# Designing an antibody Fv against a tRNA synthetase anticodon-binding domain

The target is an aminoacyl-tRNA synthetase class I anticodon-binding domain-containing protein from Actinomycetota.

Target sequence, possibly a single domain (residues unprefixed): MVLLGEAPEMLAFLFTAGDAVVIEEDARATLKEGAADVLDAAIGALEPLEDFSAEPIQAALREAIVDGLGVKPRLAFGPLRVAVSGRRISPPLFESMEILGRESSLGRLRALRASL

Starting Fv (heavy chain H: and light chain L:, each numbered sequentially): VH: QVQLQQSDAELVKPGASVKISCKASGYPSTGPVMHWVKQKPEQGLEWIGYIRYYSGSTKYNEKFKGKATLTADKSSSTAYMQLNSLTSEDSAVYFCKMNAYSYWGQGTTLTVSS VL: DIVMTQSQKFMSTSLGNRVSVTCKASQNVDTFLAWFQQKPGQSPKTLIYSASKRASGVPDRFTGSGSGTDFTLTINNVQSEDLAEYFCQQYLNGKLTFGGGTKLEIK

Predicted structure:
Amino acid sequence: MVLLGEAPEMLAFLFTAGDAVVIEEDARATLKEGAADVLDAAIGALEPLEDFSAEPIQAALREAIVDGLGVKPRLAFGPLRVAVSGRRISPPLFESMEILGRESSLGRLRALRASL
Amino acid sequence: QVQLQQSDAELVKPGASVKISCKASGYPSTGPVMHWVKQKPEQGLEWIGYIRYYSGSTKYNEKFKGKATLTADKSSSTAYMQLNSLTSEDSAVYFCKMNAYSYWGQGTTLTVSS
Amino acid sequence: DIVMTQSQKFMSTSLGNRVSVTCKASQNVDTFLAWFQQKPGQSPKTLIYSASKRASGVPDRFTGSGSGTDFTLTINNVQSEDLAEYFCQQYLNGKLTFGGGTKLEIK
């Protein structure tokens, strides 16, 4: 039965080694000017964050990107979603980062940043 | 709570360089951007650029590319702005400010005099 | 670059009055607009961010309004300590531009 191989497909990125996440072409195509600044802001905010759980992650990212860079909320997290999941559409971002942990989350953000 | 302490006023000759510092204290995060702003007497405020402490990434106002170089030392929570090839047009008060709208340093007066 | 225009360079009012300082952006800046107060010889102080949110410690007689291109700072019940210059600043996409300022005098 093929369904078992397909069921975790949306969640596969959670079990992928850090820099092994493949960025889909349609996801990469969504990256606009300013994506590098957004990724830099996210890395800077998350690196020193002591409580690496969903709510503190969200608060730190909102402060650094929305308030700090003047990026509209709906646009603020797209580049992060692409970096973390390799996809345009993914499970909730901040919860995914909590599950991945600090090192995996930062590794993915840095990998996408380096490719720009 | 957050305090931005800038280096003392500078009096320099044309053609010299100067490096102005901005030390941040009282904040728990090292994620914010540090902006630099120029104000000449009886003139408006002019954005120079920003630097992000941990990554060292920068963005400059096109007008100040080549004039200003922004750096940071994350271990001391200090941002720096170097101004090169100084002329009398560079005489101004220079501010650091944290994030787009939050805290301002006290200002550093630069006088370029021949 | 996004140009910020404060058409009123000087304003004069009396204690207790209401005054409105206007600011116009050359492009839509959504709500990424801040207002600063600067007293002579001092650094700017943030009054309003996100167009309408008061910064910590700012009296509620200061209010900000508007979005897009047209913004207003309103000072109700003007006090003697409000003698200052008021600047708007947009911060869309991390690039800052400032209005030319409005000097408030109190007769």
């Amino acid at each position: 039965m093929v369904l078992l191989g397909e069921a975790p497909e949306m969640l596969a990125f959670l079990f992928t080694a850090g820099d092994a996440v493949v960025i889909e072409e349609d996801a990469r195509a969504t990256l606009k000017e300013g994506a590098a600044d957004v990724l830099d802001a996210a890395i800077g905010a998350l690196e020193p964050l002591e409580d690496f759980s969903a709510e503190p992650i969200q608060a730190a990212l909102r402060e650094a990107i929305v308030d700090g860079l003047g990026v509209k909320p709906r646009l603020a997290f797209g580049p992060l979603r692409v970096a973390v999941s390799g996809r345009r559409i993914s499970p909730p971002l901040f919860e995914s980062m909590e599950i991945l942990g600090r090192e995996s989350s930062l590794g993915r953000l840095r990998a996408l940043r380096a490719s720009l | 709570q957050v305090q931005l302490q800038q280096s003392d006023a500078e009096l320099v000759k044309p053609g010299a360089s100067v490096k102005i510092s901005c030390k941040a204290s009282g904040y728990p995060s090292t994620g914010p951007v540090m902006h630099w702003v120029k104000q000449k007497p009886e003139q408006g405020l002019e954005w120079i650029g920003y630097i992000r402490y941990y990554s060292g990434s920068t963005k400059y106002n096109e007008k100040f590319k080549g004039k200003a170089t922004l750096t940071a030392d994350k271990s001391s929570s200090t941002a720096y702005m170097q101004l090169n090839s100084l002329t009398s047009e560079d005489s101004a008060v220079y501010f650091c400010k944290m994030n787009a709208y939050s805290y301002w340093g006290q200002g550093t007066t630069l006088t370029v005099s021949s | 670059d996004i140009v910020m225009t404060q058409s009123q360079k000087f304003m004069s009012t009396s204690l207790g009055n209401r005054v409105s300082v206007t600011c116009k952006a050359s492009q839509n800046v959504d709500t990424f607009l801040a207002w600063f107060q600067q007293k002579p010889g001092q650094s700017p102080k943030t009054l309003i961010y996100s167009a309408s949110k008061r910064a910590s410690g700012v009296p509620d007689r200061f209010t900000g309004s508007g979005s897009g291109t047209d913004f207003t700072l309103t000072i109700n019940n003007v006090q003697s300590e409000d003698l200052a210059e008021y600047f708007c600043q947009q911060y869309l996409n991390g690039k800052l531009t400032f209005g030319g300022g409005t000097k408030l005098e109190i007769k």

Every structure and outcome here is predicted, and none rests on a binding measurement.

## Mutant 1

Q: H:S55 in CDR-H2 grazes D40. What does S to A at position H:55 do?

A: The modelled interaction is essentially unchanged, so the starting design remains the incumbent, the best so far. H:A55 rests against D40 and H:Y54 reaches G44, without evident benefit.

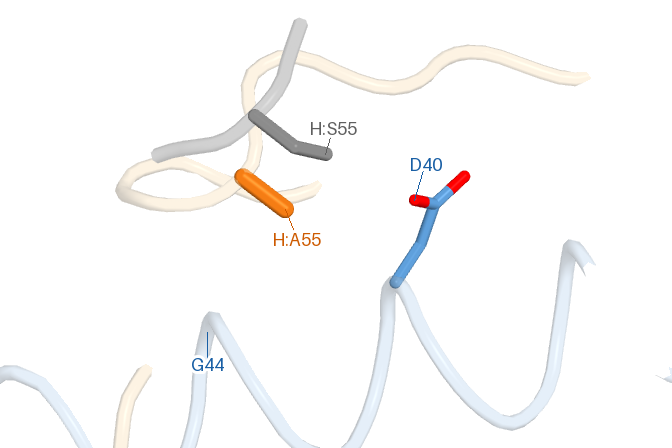
S to A at position H:55 near D40 and G44, with the old side chain gray, the new one orange and target residues blue. Each close-up shows one of several predicted models, with close polar atoms joined by dashes; the discussion ignores those that don't recur across predictions.

## Mutant 2

Q: H:R52 in CDR-H2 lies against D40 and A41. What follows from R to F at position H:52?

A: A large predicted gain makes this the incumbent. H:F52 keeps those contacts and adds D37 and L69, while H:P32 meets A64 and H:N99 meets G68. Despite the nearby acids, the site probably favors a nonpolar group covering A41 and L69 over a positive charge.

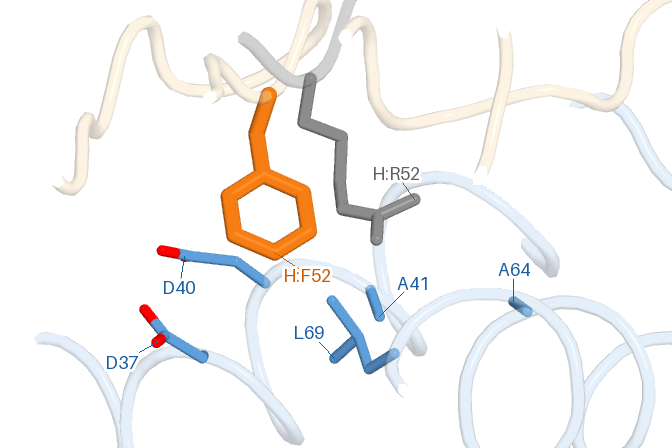
R to F at position H:52, with D37, D40, A41, A64 and L69.

## Mutant 3

Q: H:V33 brushes G68, H:Y101 contacts D67, and L:F32 covers G70, V71 and K72. How do V to T at position H:33, Y to N at position H:101 and F to W at position L:32 fare together?

A: The modelled interaction gets much weaker. L:W32 adds a hydrogen bond to the V66 backbone, but neither H:T33 nor H:N101 holds a contact, and L:Y91 leaves G70. Lost packing may outweigh the new bond, though no single substitution can be blamed.

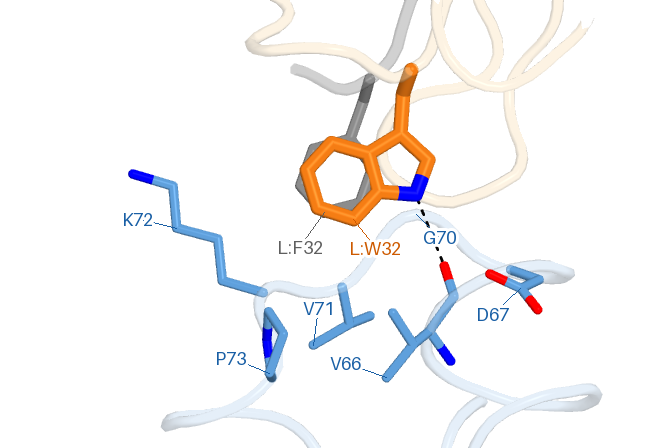
F to W at position L:32, with V66, D67 and G70 through P73.

## Mutant 4

Q: H:Y54 touches I43, G44 and E47 and hydrogen-bonds to R110. L:F32 covers G70 through K72, and L:N93 makes backbone hydrogen bonds with L69 and G70. What about Y to W at position H:54, F to S at position L:32 and N to F at position L:93?

A: The result is a predicted loss. H:W54 only skims P48, L:S32 hardly reaches G70, and L:F93 trades the backbone bonds for contact with E33, G34 and V71. Loosening several anchors at once likely explains it.

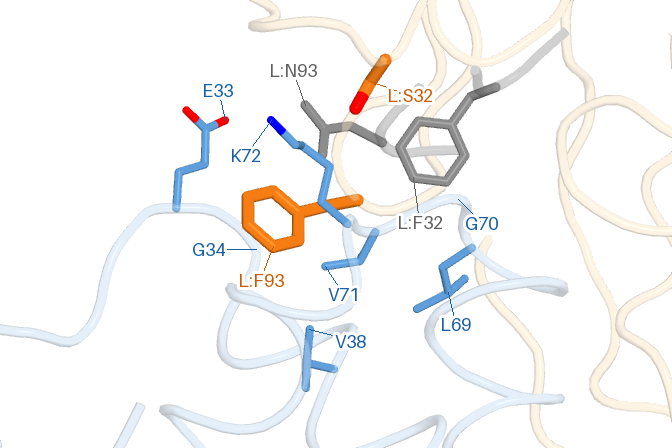
N to F at position L:93 and F to S at position L:32, with E33, G34, V38 and L69 through K72.

## Mutant 5

Q: H:Y54 lies along I43, G44 and E47 and bonds to R110, while H:S57 grazes D40 and R113. What comes of Y to G at position H:54 with S to L at position H:57?

A: The modelled interaction weakens. H:L57 settles against D40, but H:G54 is only faintly in touch with G44 and E47. The leucine apparently cannot make up for the missing ring and hydroxyl.

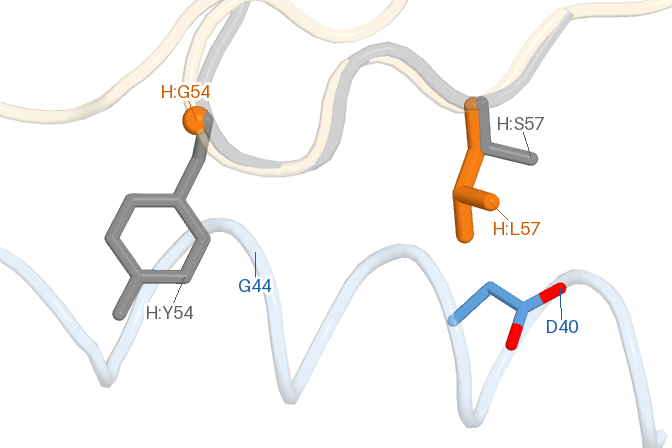
Y to G at position H:54 and S to L at position H:57 near D40 and G44, with the old binder overlaid on the new pose.

## Mutant 6

Q: H:F52 covers D37, D40, A41 and L69, and the L:N93 backbone bonds to L69 and G70. What is the effect of F to N at position H:52 plus N to G at position L:93?

A: They bring a predicted loss. H:N52 hydrogen-bonds to D37 and D40 but gives up A41 and L69, and L:G93 keeps only the G70 bond. Polar bonds may be a poor trade for nonpolar cover, although the flexible glycine could also contribute.

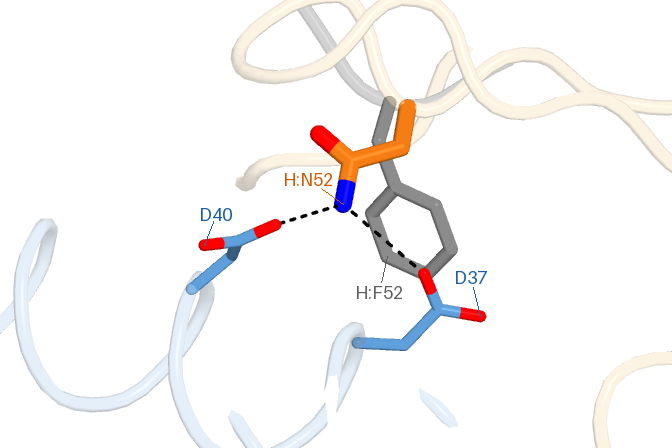
F to N at position H:52 near D37 and D40, with the old binder overlaid on the new pose.

## Mutant 7

Q: H:F52 sits against D37, D40, A41 and L69, and L:F32 against G70 through K72. What happens with F to M at position H:52 and F to I at position L:32?

A: The modelled interaction holds about level, and the incumbent stays. H:M52 lets go of L69, which H:V33 picks up, and L:I32 retains G70 and K72. The H:K59 salt bridge to D37 disappears. Both sites seem to tolerate nonpolar side chains without rings.

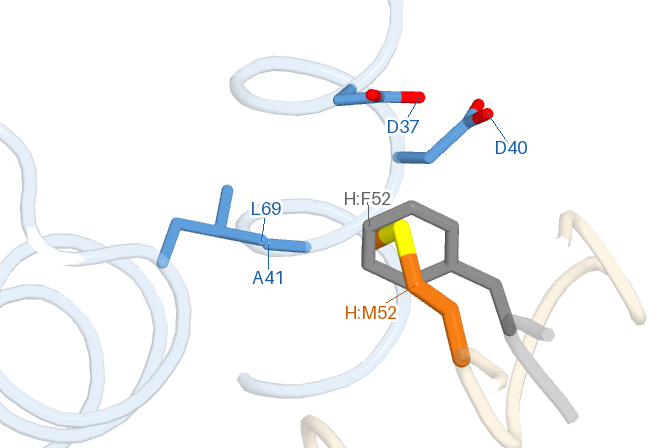
F to M at position H:52, with D37, D40, A41 and L69.

## Mutant 8

Q: In CDR-H3, H:N99 touches G68 and H:Y101 touches D67. How does the design respond to N to Q at position H:99 and Y to H at position H:101?

A: The modelled interaction gets stronger, and this mutant becomes the incumbent. H:Q99 stays on G68, while H:H101 lies against E63 and hydrogen-bonds to it. That bond plausibly helps, but the pair's contributions cannot be separated.

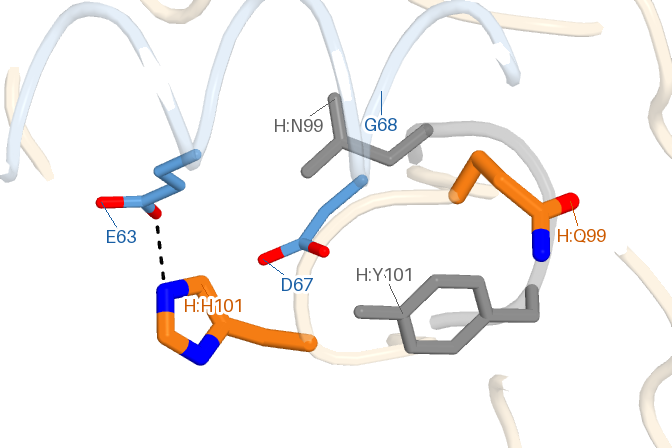
N to Q at position H:99 and Y to H at position H:101, with E63, D67 and G68.

## Mutant 9

Q: H:F52 covers D37, D40, A41 and L69, H:K59 forms a salt bridge with D37, and L:F32 contacts V66 and G70 through K72. What do F to R at position H:52, K to R at position H:59 and F to W at position L:32 produce?

A: The predicted loss is large, and no reliable bound arrangement emerges. Undoing the substitution of mutant 2 is a likely cause, perhaps compounded by the bulky tryptophan.

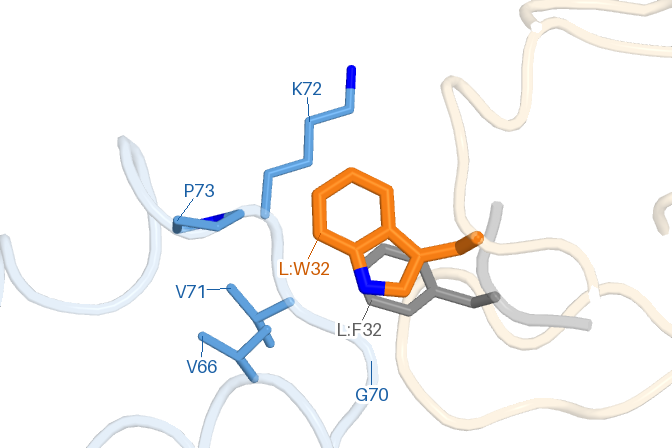
F to W at position L:32, with V66 and G70 through P73.

## Mutant 10

Q: H:F52 contacts D37, D40, A41 and L69, while H:Y54 touches I43 and E47 and bonds to R110. What if a hydroxyl changes places, through F to Y at position H:52 and Y to F at position H:54?

A: The modelled interaction becomes far weaker. H:Y52 retains only D40 and A41, and H:F54 shifts to G44, E47 and P48 without the R110 bond. A hydroxyl may be unwelcome at the first site, useful at the second, or both.

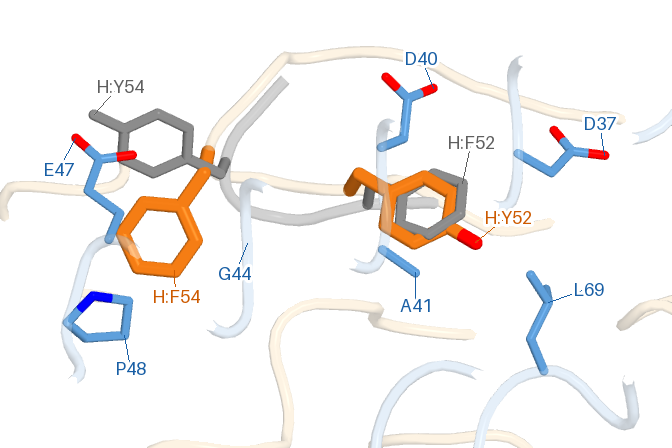
F to Y at position H:52 and Y to F at position H:54, with D37, D40, A41, G44, E47, P48 and L69.

## Mutant 11

Q: H:F52 lies against acidic D37 and D40 and nonpolar A41 and L69. What does F to K at position H:52 do alone?

A: It causes a large predicted loss, leaving the binder's placement uncertain. As with arginine, attraction to the acids seems unable to replace nonpolar packing.

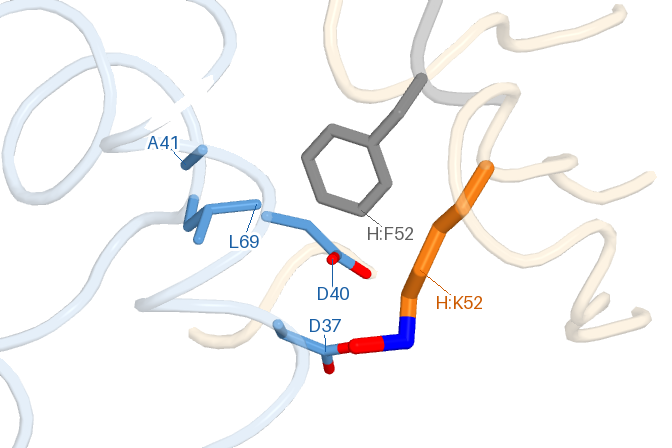
F to K at position H:52, with D37, D40, A41 and L69.

## Mutant 12

Q: H:S29 in CDR-H1 has no lasting target contact, and H:H101 hydrogen-bonds to E63. How do S to F at position H:29 and H to A at position H:101 turn out?

A: The modelled interaction gets weaker. H:F29 merely brushes P48, H:A101 loses touch with the target, and H:P32 leaves A64. The E63 bond appears to be surrendered for little in return.

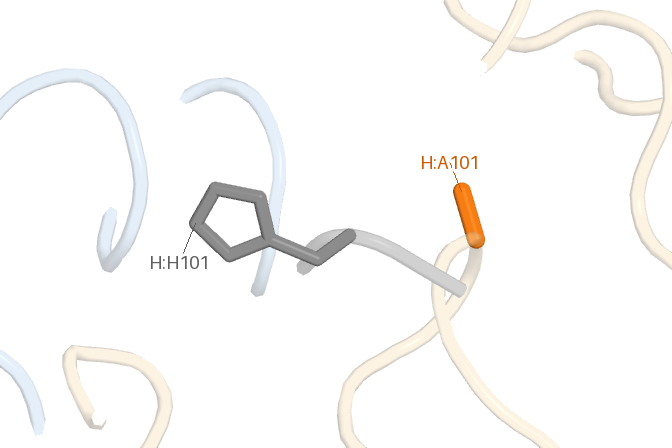
H to A at position H:101, with the old binder overlaid on the new pose and no target residue near enough to draw.

## Mutant 13

Q: L:F32 touches V66 and G70 through K72, and L:Y91 in CDR-L3 rests on G70. What results from F to Y at position L:32 with Y to Q at position L:91?

A: A large predicted loss follows. L:Y32 and L:Q91 hydrogen-bond to the backbones of V71 and D67, respectively, but L:32 no longer touches V66, nor L:91 G70. The new bonds probably fail to repay the lost packing and the burial of polar groups.

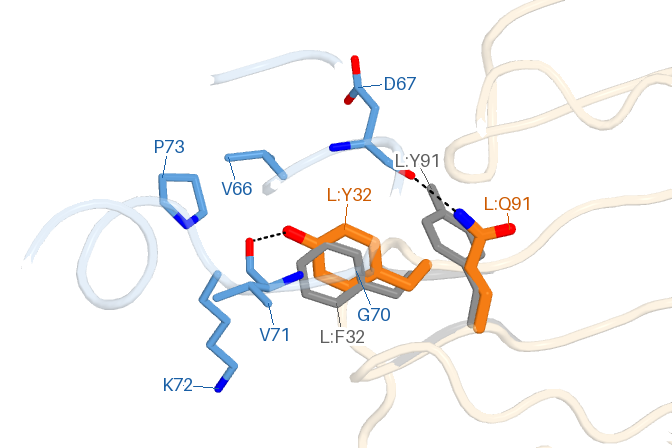
F to Y at position L:32 and Y to Q at position L:91, with V66, D67 and G70 through P73.

## Mutant 14

Q: H:S29 makes no stable contact, H:H101 bonds to E63, and L:F32 covers V66 and G70 through K72. What happens when S to F at position H:29 and H to A at position H:101 are joined by F to L at position L:32?

A: The trio yields a predicted gain and becomes the incumbent. H:F29 now nestles among A45, A60, E63 and A64, L:L32 keeps G70 and K72, and H:A101 grazes D67. Backbone hydrogen bonds form from H:T30 to G44 and H:A100 to D67, though H:F52 leaves L69.

Only the leucine distinguishes this from mutant 12, so it makes the difference in this background. Its smaller size may let the Fv reseat and bring H:F29 into place.

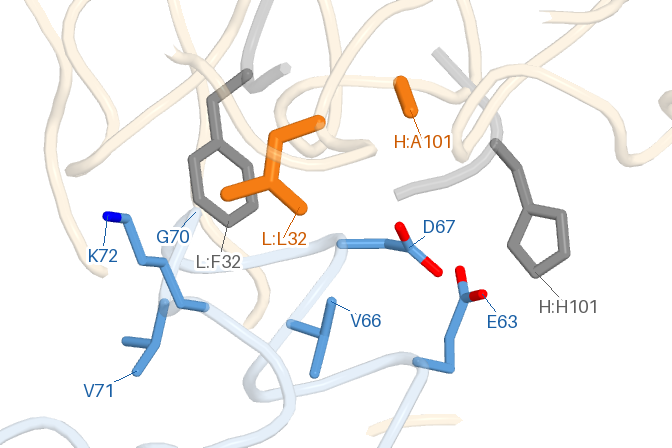
F to L at position L:32 and H to A at position H:101, with E63, V66, D67 and G70 through K72.

## Mutant 15

Q: H:Y54 now contacts D40, I43 and G44, and the L:G94 backbone bonds to L69. What follows from Y to F at position H:54 and G to Q at position L:94?

A: The modelled interaction is weaker. H:F54 keeps only D40, and L:Q94 touches L69 without the backbone bond. H:Y27 loses a hydrogen bond to E63, and H:F29 slips off E63 and A64. Either substitution might disturb the overall seating.

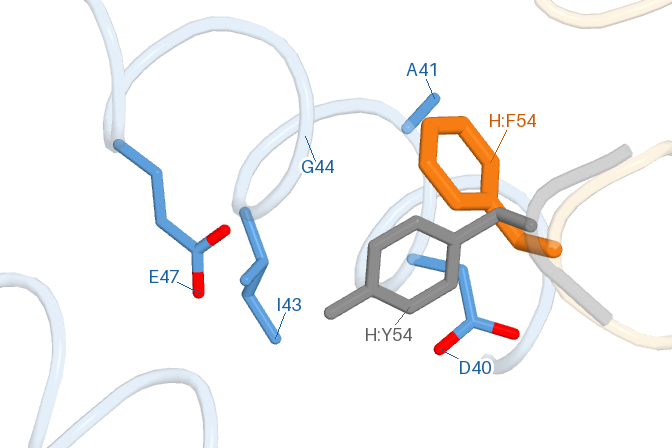
Y to F at position H:54, with D40, A41, I43, G44 and E47.

## Mutant 16

Q: H:V33 skims G68 and L69, L:L32 touches G70 and K72, and the L:N93 backbone bonds to G70. What about V to T at position H:33, L to P at position L:32 and N to T at position L:93?

A: This is a large predicted loss, with no trustworthy model of the complex. Proline might distort CDR-L1, but there are no dependable contacts to settle the cause.

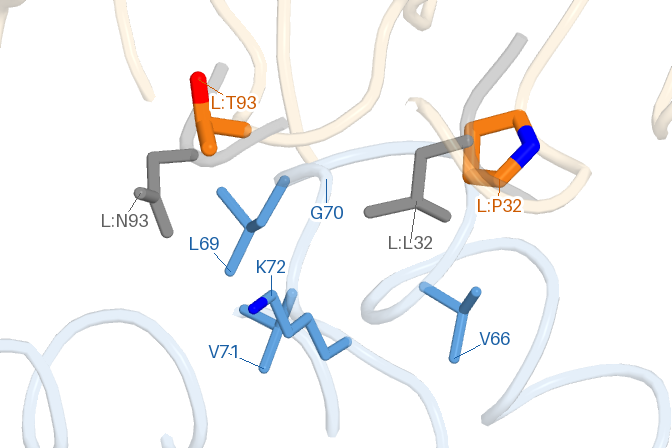
L to P at position L:32 and N to T at position L:93, with V66 and L69 through K72.

## What the predictions favor

Mutant 14 is the best design overall, with a confidently modelled interface and a large predicted gain over the start. It carries H:F29, H:F52, H:Q99, H:A101 and L:L32.

Final sequence: VH: QVQLQQSDAELVKPGASVKISCKASGYPFTGPVMHWVKQKPEQGLEWIGYIFYYSGSTKYNEKFKGKATLTADKSSSTAYMQLNSLTSEDSAVYFCKMQAASYWGQGTTLTVSS VL: DIVMTQSQKFMSTSLGNRVSVTCKASQNVDTLLAWFQQKPGQSPKTLIYSASKRASGVPDRFTGSGSGTDFTLTINNVQSEDLAEYFCQQYLNGKLTFGGGTKLEIK

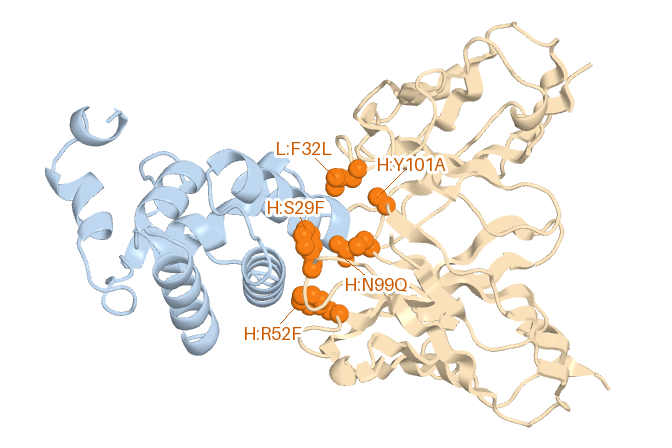
The final complex, with the target pale blue, the binder pale orange and side chains that differ from the start as orange spheres.

On the helical face, the predictions favor nonpolar cover: phenylalanine at H:52 over D37, D40 and A41, with methionine apparently tolerated, and tyrosine at H:54 along I43 and G44. Phenylalanine at H:29 fills the patch around A45, A60 and A64 when accompanied by H:A101 and a compact leucine at L:32 against G70 and K72.

Polar contacts complete the interface. H:Y27 bonds to E63, while L:S50, L:Y91 and the H:A100 backbone bond to D67, beside H:Q99 on G68. The backbones of L:N93 and L:G94 hold G70 and L69.

The clearest thing to avoid is a positive charge at H:52, however inviting the acids look. Judging only from combined substitutions, the predictions also disfavor polar residues at H:52, replacing H:Y54, putting tryptophan, tyrosine, serine or proline at L:32, and altering L:Y91, L:N93 or L:G94.